Side-chain changes in a nanobody against an Acinetobacter DUF1330 protein

The target was a DUF1330 domain-containing protein from Acinetobacter.

Target sequence: MSAYWVAHVNIKNKEKFTEYMNLAFKIVDKYHGKILVCGGTSESLEGHQFQQHVIIEFENLHAARTCYFSQDYQQAKTVRENAAEVMVNLLESL

Starting nanobody, numbered sequentially along the chain: QVQLVESGGGSVQAGGSLRLSCAASGSTQYVRVYGWFRQAPGKEREGVAALITARGSTYYADSVKGRFTVSLDNAKNTVYLQMNSLKPEDTALYYCAAALFLSKDLLNEDEYNYWGQGTQVTVSA

In silico complex, binder last:
């Protein structure tokens, strides 16, 4: 079963968030994530409003967890602290 | 990271044409918008043209509509700005920029994540 990293973002500091994204793109690639959604047209219909949304497909939940909890991702995560409001979920497919 | 290198600037007489190029390299698959901006001496930088990569939709400042055309060659990862019917008022340093996220105002420089170093365009009367 595939797994999905689903992120929602409100950017507060564009320079720091760009720095994070530069690191994050390389890390996701290293852990074989496939970015399906990032930065395209979105429409918030109800609930808490987020500006940006990201969906990354991984081979399975273990692979997604390995990426998220890796040392390099956790270091990159510190770059975006205080630069954005972020919600991240890992979801398993049917 | 995305790197942007502009070229094609130069001097031309009013009424002439120039084509600017912007070679993009690095993580270009994630770029949602390419933009062209310009800054004349003593003025603030202003948006000139933008192109949404997914659909090829283009947007222009009123001052250049009908004279300038932005385009993208995906095979070469190169963005072009064709500038026709040039006026002395078009004299400026021209920048290529790239954004990772779509926004409602594609001519707002604050929405762009990566910038080139600029290429000079000089239009003489």
């Amino acid at each position: 079963m595939s797994a999905y990293w689903v992120a929602h973002v409100n950017i507060k500091n564009k320079e720091k968030f760009t720095e994070y994204m530069n690191l994050a793109f390389k890390i996701v690639d290293k852990y074989h994530g496939k970015i399906l959604v990032c930065g395209g047209t979105s429409e918030s219909l109800e609930g808490h409003q987020f500006q940006q949304h990201v969906i990354i497909e991984f081979e399975n939940l273990h692979a997604a967890r390995t990426c998220y909890f890796s040392q390099d991702y956790q270091q990159a995560k510190t770059v975006r602290e205080n630069a954005a409001e972020v919600m991240v979920n890992l979801l398993e497919s049917l | 990271q995305v790197q942007l290198v502009e070229s094609g600037g130069g001097s031309v007489q009013a009424g002439g044409s120039l084509r600017l190029s912007c070679a993009a390299s690095g993580s270009t698959q994630y770029v949602r918008v390419y933009g062209w901006f310009r800054q004349a001496p003593g003025k603030e930088r202003e948006g000139v043209a933008a192109l949404i990569t997914a659909r090829g939709s283009t947007y222009y400042a009123d001052s250049v509509k009908g004279r300038f055309t932005v385009s993208l060659d995906n095979a070469k990862n190169t963005v072009y700005l064709q500038m026709n019917s040039l006026k002395p008022e078009d004299t400026a340093l021209y920048y290529c920029a790239a954004a990772l996220f779509l926004s409602k105002d594609l001519l707002n420089e604050d929405e762009y994540n990566y910038w080139g170093q600029g290429t000079q365009v000089t239009v003489s009367a």

Every structure and binding outcome here was a computed prediction, with no experiment behind it.

1. The first trial made the change Y30R in the binder's CDR1, where Tyr30 lay against the target's Phe25 and Ile35. Carrying Y30R, the binder was predicted to be far weaker than the starting design, which remained the incumbent, or best design so far. No reliable placement on the target emerged. A flexible, charged arginine was probably a poor substitute for a ring on that hydrophobic patch.

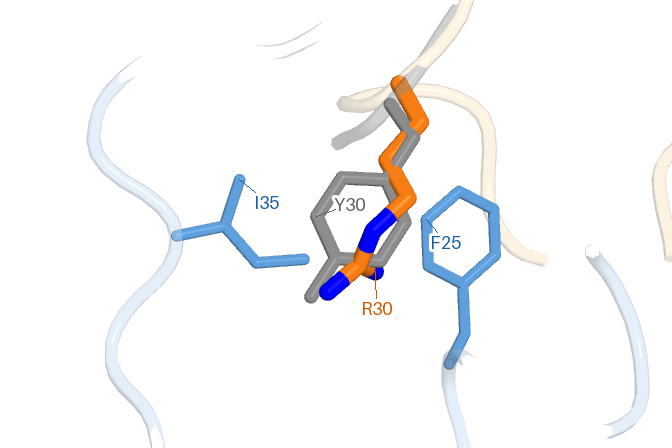
Y30R beside target Phe25 and Ile35, with the old side chain gray, the new one orange and target residues blue. These views use one predicted model apiece and draw its polar contacts as dashes; the text follows the consensus of the predictions, so the two can differ.

2. Also in CDR1, S27D replaced a serine with no consistent target contact. The S27D form gripped the target far more tightly in the prediction and became the incumbent. Asp27 formed a salt bridge with Lys26 on a target helix, while the binder's Tyr30 left target Ile35 and gained packing and a hydrogen bond with target Asp29. The charge pair, perhaps helped by that rearrangement, likely explained the gain.

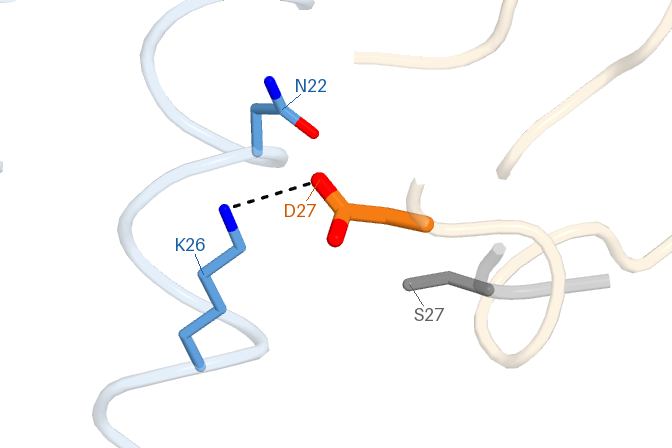
S27D with target Asn22 and Lys26.

3. In CDR3, S103T added a methyl group to a serine that only grazed the target's Gly40. Following S103T, the complex showed improved predicted binding, and the change was kept. Thr103 made just as little contact, but the neighboring Lys104 gained a hydrogen bond to the backbone of target Gly40. The branched threonine may have helped indirectly by steadying the loop.

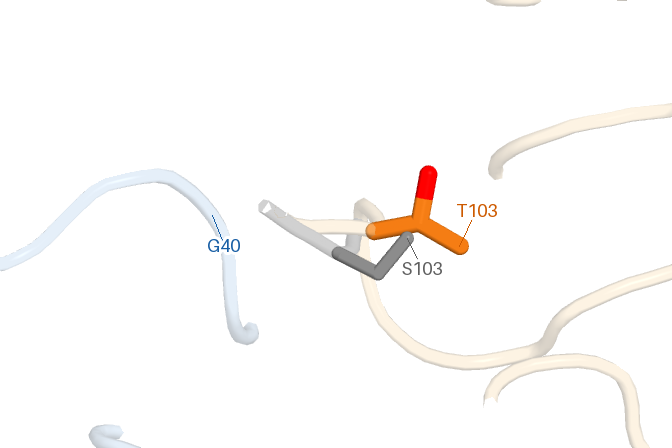
S103T with target Gly40.

4. This trial combined F101Y, D110L and Y114E in CDR3. Phe101 sat among the target's Phe17, Met21, Cys38, Gly39, Gln52 and Val54. Asp110 bonded through its backbone to target Lys14, and Tyr114 touched target Thr18 and hydrogen-bonded to Asn22. Carrying all three changes, the binder was expected to be much weaker, and the incumbent stood. The bonds from positions 110 and 114 survived, but Tyr101 reached only Met21, Cys38 and Gln52, and the binder's Lys104 lost its bond to Gly40. No single change could be blamed.

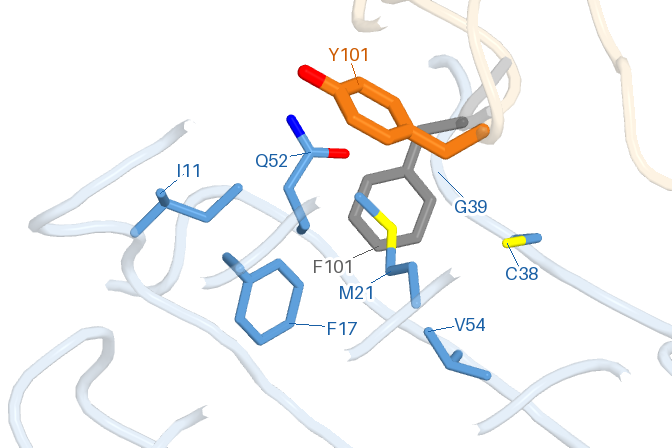
F101Y with target residues including Phe17, Met21, Cys38 and Gln52.

5. R32L altered a CDR1 arginine that rested on Cys38, in a target strand. The R32L form held the target far less tightly in the model and was dropped. Leu32 still touched Cys38, although the bond from the binder's Lys104 to target Gly40 disappeared. Hydrophobic contact alone seemed insufficient here, so the arginine's length or charge may have mattered.

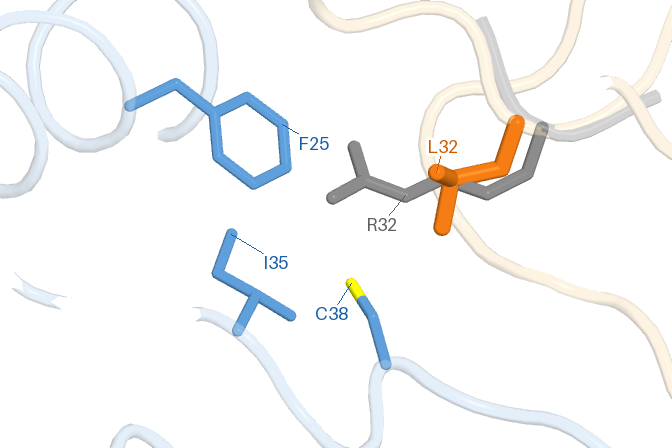
R32L with target Phe25, Ile35 and Cys38.

6. Next came F101M, L106Q and L107F together. Phe101 occupied the target pocket around Met21 and Cys38, while neither CDR3 leucine made lasting contact. Following these changes, the complex showed improved computed binding, and all three entered the incumbent. Met101 touched Met21, Cys38, Gly39 and Gln52 but not Phe17 or Val54, and the binder's Lys104 now also packed against Gly40. Gln106 and Phe107 stayed off the target. A flexible methionine may have fitted more easily, but this trial could not apportion credit.

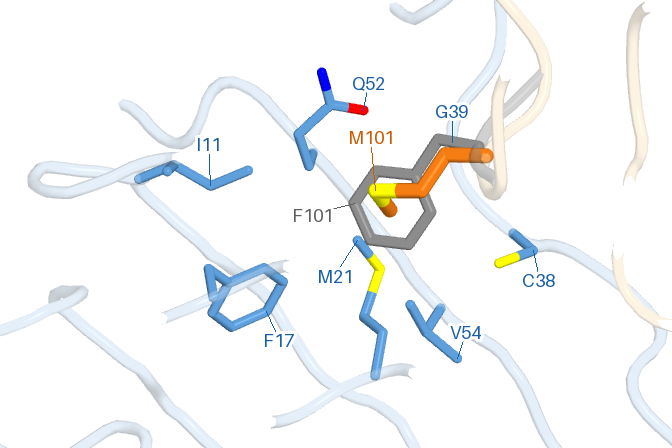
F101M with target residues including Met21, Cys38, Gly39 and Gln52.

7. L100Y enlarged a CDR3 leucine that lay on the target's helical Met21 and Phe25. Carrying L100Y, the binder was predicted to be far weaker, so leucine stayed. Tyr100 kept both contacts, reached target Thr18 and hydrogen-bonded to Asn22, and the binder's Glu111 formed a salt bridge with Lys14. However, the binder shifted, and its Tyr30 lost hold of Lys26 and Asp29. The larger ring probably gained its contacts at the expense of the overall fit.

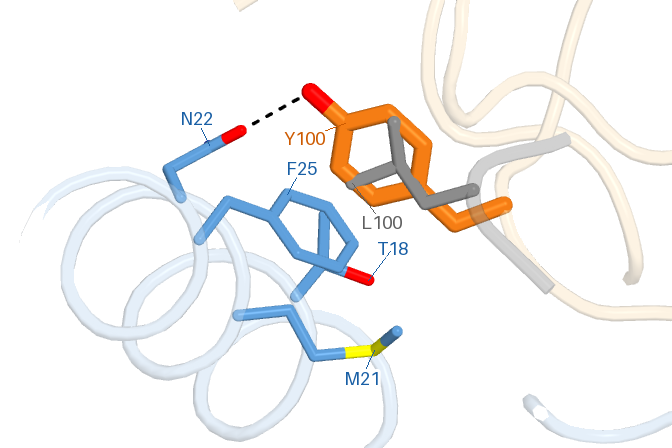
L100Y with target Thr18, Met21, Asn22 and Phe25.

8. L102V shortened a CDR3 residue that made backbone-to-backbone hydrogen bonds with the target's Cys38 and Gly40 and also leaned on Gly40. The L102V form gripped about as tightly in the prediction and was not adopted. Val102 kept all those contacts, though the binder's Lys104 stopped packing on Gly40. This position apparently worked mainly through its backbone, which valine supplied equally well.

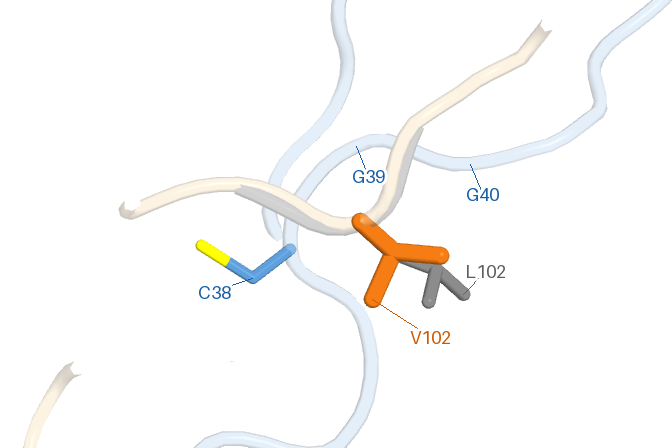
L102V with target Cys38, Gly39 and Gly40.

9. Y30E replaced the binder's Tyr30, which by then lay across the target's Phe25, Lys26 and Asp29 and hydrogen-bonded to Asp29. Following Y30E, the complex showed impaired predicted binding, and the incumbent stood. Glu30 retained only the Phe25 contact, and its charge may have been repelled by Asp29. With both charges having fared badly, the site seemed to prefer a broad, neutral ring.

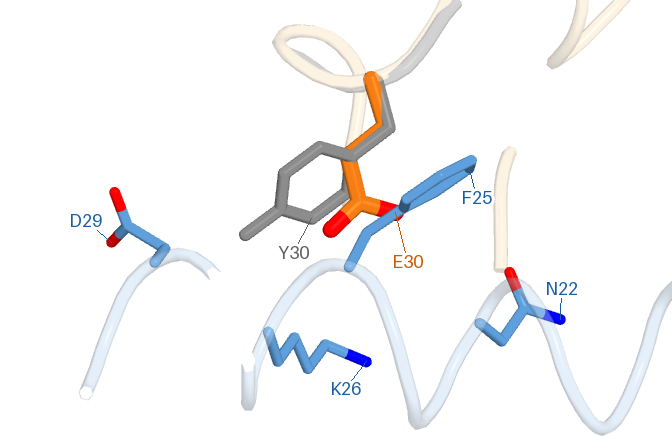
Y30E with target Asn22, Phe25, Lys26 and Asp29.

10. K104Y changed the CDR3 lysine that packed against target Gly40 and hydrogen-bonded to Ser42 and to the backbones of Gly40 and Gln51. Carrying K104Y, the binder was expected to be weaker and was set aside. Tyr104 merely rested on target Thr41. A lysine's flexible chain ends in an amino group able to donate several hydrogen bonds, which a rigid phenol probably could not reproduce.

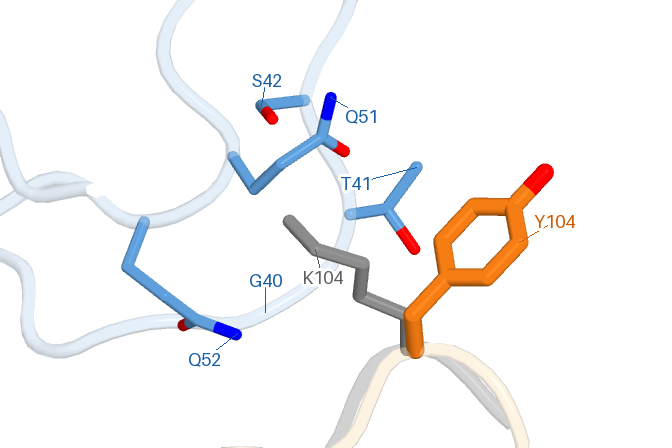
K104Y with target Gly40, Thr41, Ser42 and Gln51.

11. R32K exchanged the binder's Arg32, still against target Cys38, for another basic residue. The R32K form held on about as tightly in the model, and arginine was retained. Lys32 made the same contact. Set beside the leucine result, this suggested that a long, positively charged side chain suited the position, although the contacts did not reveal why.

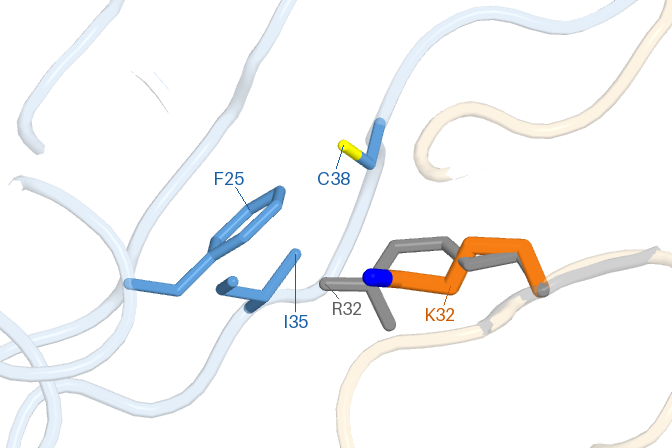
R32K with target Phe25, Ile35 and Cys38.

12. Y114N removed the CDR3 ring that touched the target's Thr18 and hydrogen-bonded to Asn22. Following Y114N, the complex showed essentially unchanged predicted binding, leaving the incumbent in place. Asn114 made no stable contact. The binder also lost the backbone bond from its framework Gln1 to Asn22, and the contact between its Leu100 and target Phe25. These interactions apparently added little on balance.

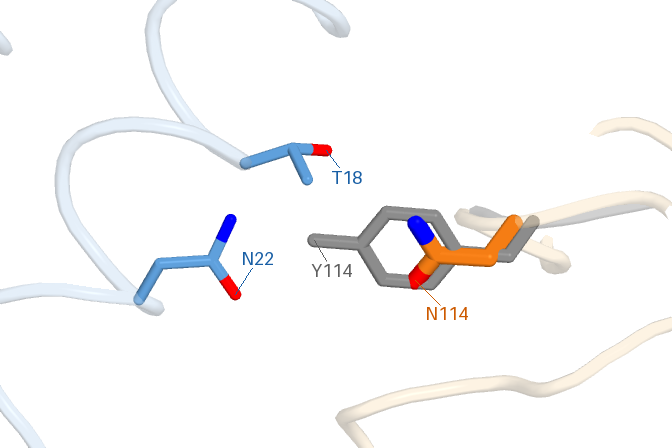
Y114N with target Thr18 and Asn22.

13. M101Y replaced the binder's methionine among target Met21, Cys38, Gly39 and Gln52. Carrying M101Y, the binder was predicted to be weaker, and methionine stayed. Tyr101 kept those partners and added target Phe17, Phe25 and Val54, yet the binder's Lys104 lost its bond to Gly40. A rigid ring may have filled the pocket at some cost to the neighboring loop contacts.

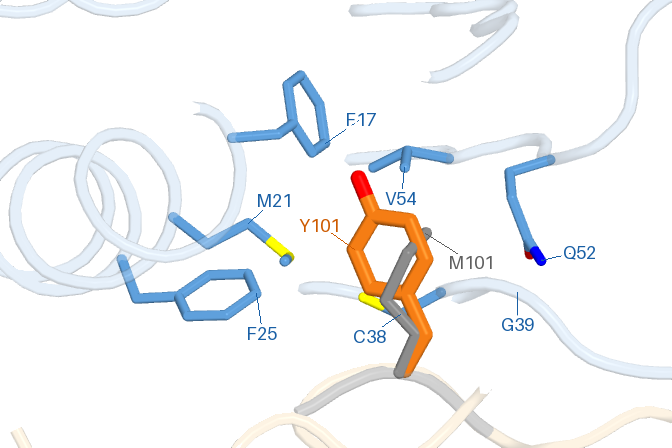
M101Y with target residues including Phe17, Met21, Phe25 and Val54.

14. Y114V put a small hydrophobic residue in place of the binder's tyrosine on target Thr18 and Asn22. The Y114V form gripped about as tightly in the prediction and was not carried forward. Val114 had no regular partner, and the binder's Arg32 and Leu100 lost contact with Cys38 and Phe25, respectively. Since asparagine and valine were both tolerated, Tyr114 looked dispensable.

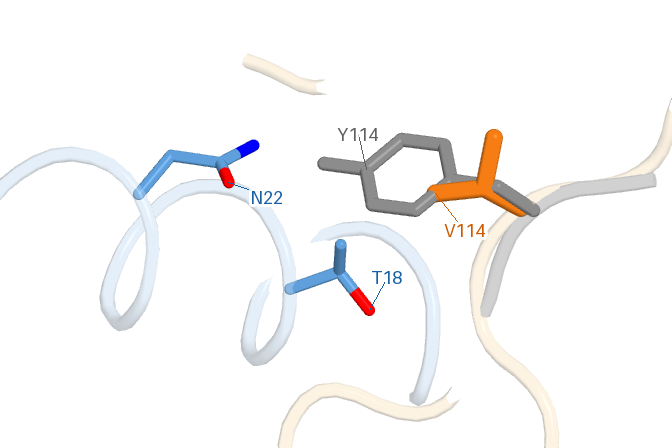
Y114V with target Thr18 and Asn22.

15. M101F restored the original residue where the binder's Met101 touched target Met21, Cys38, Gly39 and Gln52, leaving Gln106 and Phe107 in place. Following M101F, the complex showed severely impaired computed binding, and the incumbent stood. Phe101 additionally reached target Ile11 and Phe17, but the binder lost its Tyr30–Lys26, Arg32–Cys38 and Lys104–Gly40 links, the last a hydrogen bond. This isolated methionine's advantage in that background, plausibly a flexibility that let nearby contacts settle.

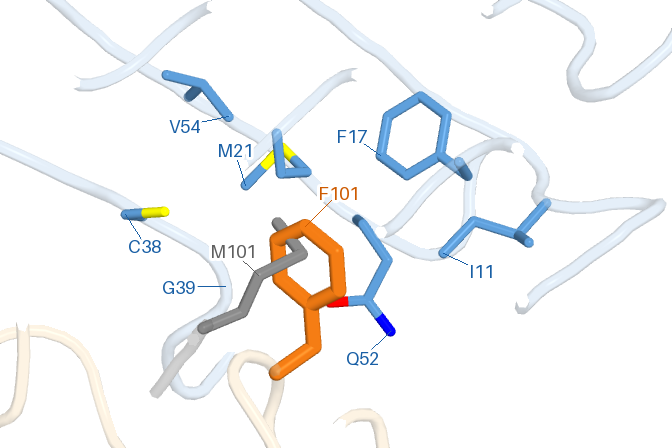
M101F with target residues including Ile11, Phe17, Met21 and Cys38.

16. D27W replaced the CDR1 aspartate that paired with the target's Lys26. Carrying D27W, the binder was expected to be far weaker and was discarded. The prediction gave no trustworthy docking arrangement. Tryptophan could not form the salt bridge, and because the uncharged serine had still allowed docking, its bulk may have been a further problem.

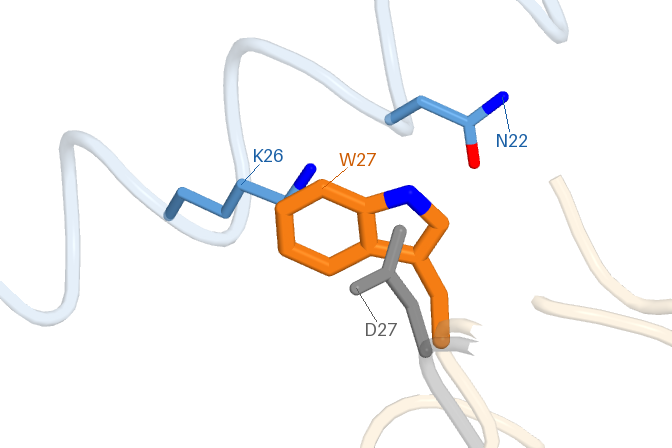
D27W laid onto the incumbent's pose, with target Asn22 and Lys26.

17. This trial joined Y30T, L100P and Y114H. The binder's Tyr30 had covered target Phe25, Lys26 and Asp29, Leu100 had touched Met21 and Phe25, and Tyr114 had met Thr18 and Asn22. This triple form gripped far less tightly in the model and was rejected. Its position on the target was too uncertain to assign contacts. Shrinking both residues on Phe25, with a proline constraining CDR3, was a plausible cause, but the effects could not be separated.

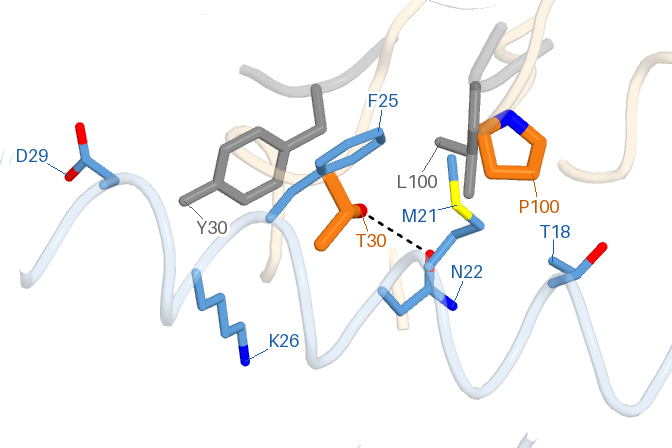
L100P and Y30T with target residues including Met21, Phe25, Lys26 and Asp29.

18. Y112F removed the hydroxyl from a CDR3 tyrosine whose backbone hydrogen-bonded to the target's Lys14. Following Y112F, the complex showed much the same predicted binding, and tyrosine stayed. Phe112 preserved the bond, presumably because it had never depended on the hydroxyl.

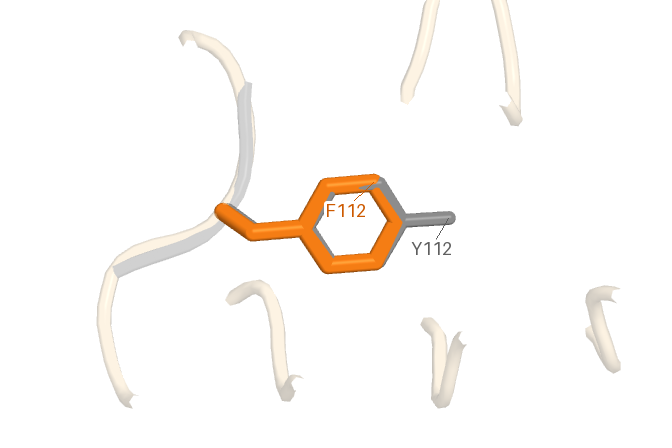
Y112F, with no target residue close enough to be drawn.

19. L100V shortened the binder's leucine on target Met21 and Phe25. Carrying L100V, the binder was predicted to be weaker, and the incumbent stood. Val100 still touched both, but the binder's Leu102 stopped packing on Gly40 and its Lys104 lost the hydrogen bond there. With tyrosine apparently too large and valine too short or too branched near the backbone, leucine seemed to seat CDR3 best.

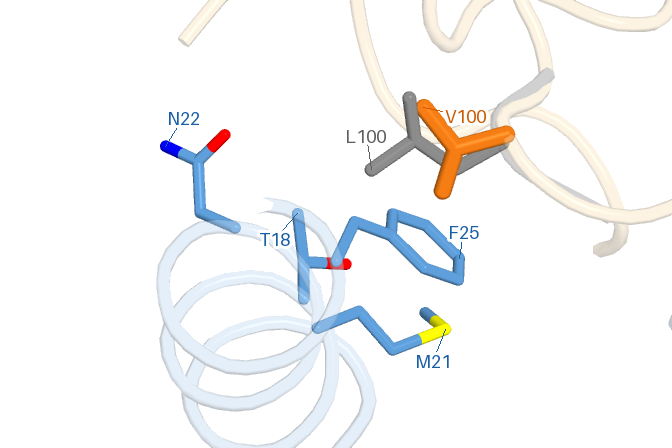
L100V with target Thr18, Met21, Asn22 and Phe25.

The best design overall came from trial 6 and carried S27D, F101M, S103T, L106Q and L107F. It had a confidently modelled interface and was predicted to bind far better than the starting nanobody.

Final sequence: QVQLVESGGGSVQAGGSLRLSCAASGDTQYVRVYGWFRQAPGKEREGVAALITARGSTYYADSVKGRFTVSLDNAKNTVYLQMNSLKPEDTALYYCAAALMLTKDQFNEDEYNYWGQGTQVTVSA

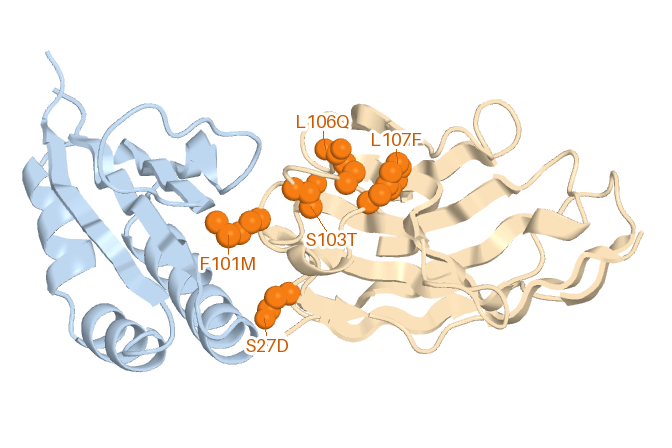
The final complex, with the target pale blue, the binder pale orange and the side chains that differ from the start as orange spheres.

Against the target's helical face, the predictions favored a binder with aspartate at 27 to pair with Lys26, tyrosine at 30 to span Phe25 and Asp29, and leucine at 100 to cover Met21 and Phe25. In the pocket between Met21 and Cys38, they preferred a flexible methionine at binder position 101 to either ring tried. Along the target's Cys38-to-Ser42 stretch, they favored arginine or lysine at 32, backbone pairing from 102, threonine at 103 and a hydrogen-bonding lysine at 104. Binder positions 102, 112 and 114 tolerated the single changes tried, and the separate value of Gln106 and Phe107 remained unknown.

The predictions disfavored tryptophan at binder position 27, either charge at 30, leucine at 32, a larger or smaller residue at 100, and rings at 101 or 104. Extra contacts were no guarantee of improvement, and the favored side chains were those that left the binder's Tyr30 seated on the target helix and its Lys104 bonded to the target's Gly40 loop.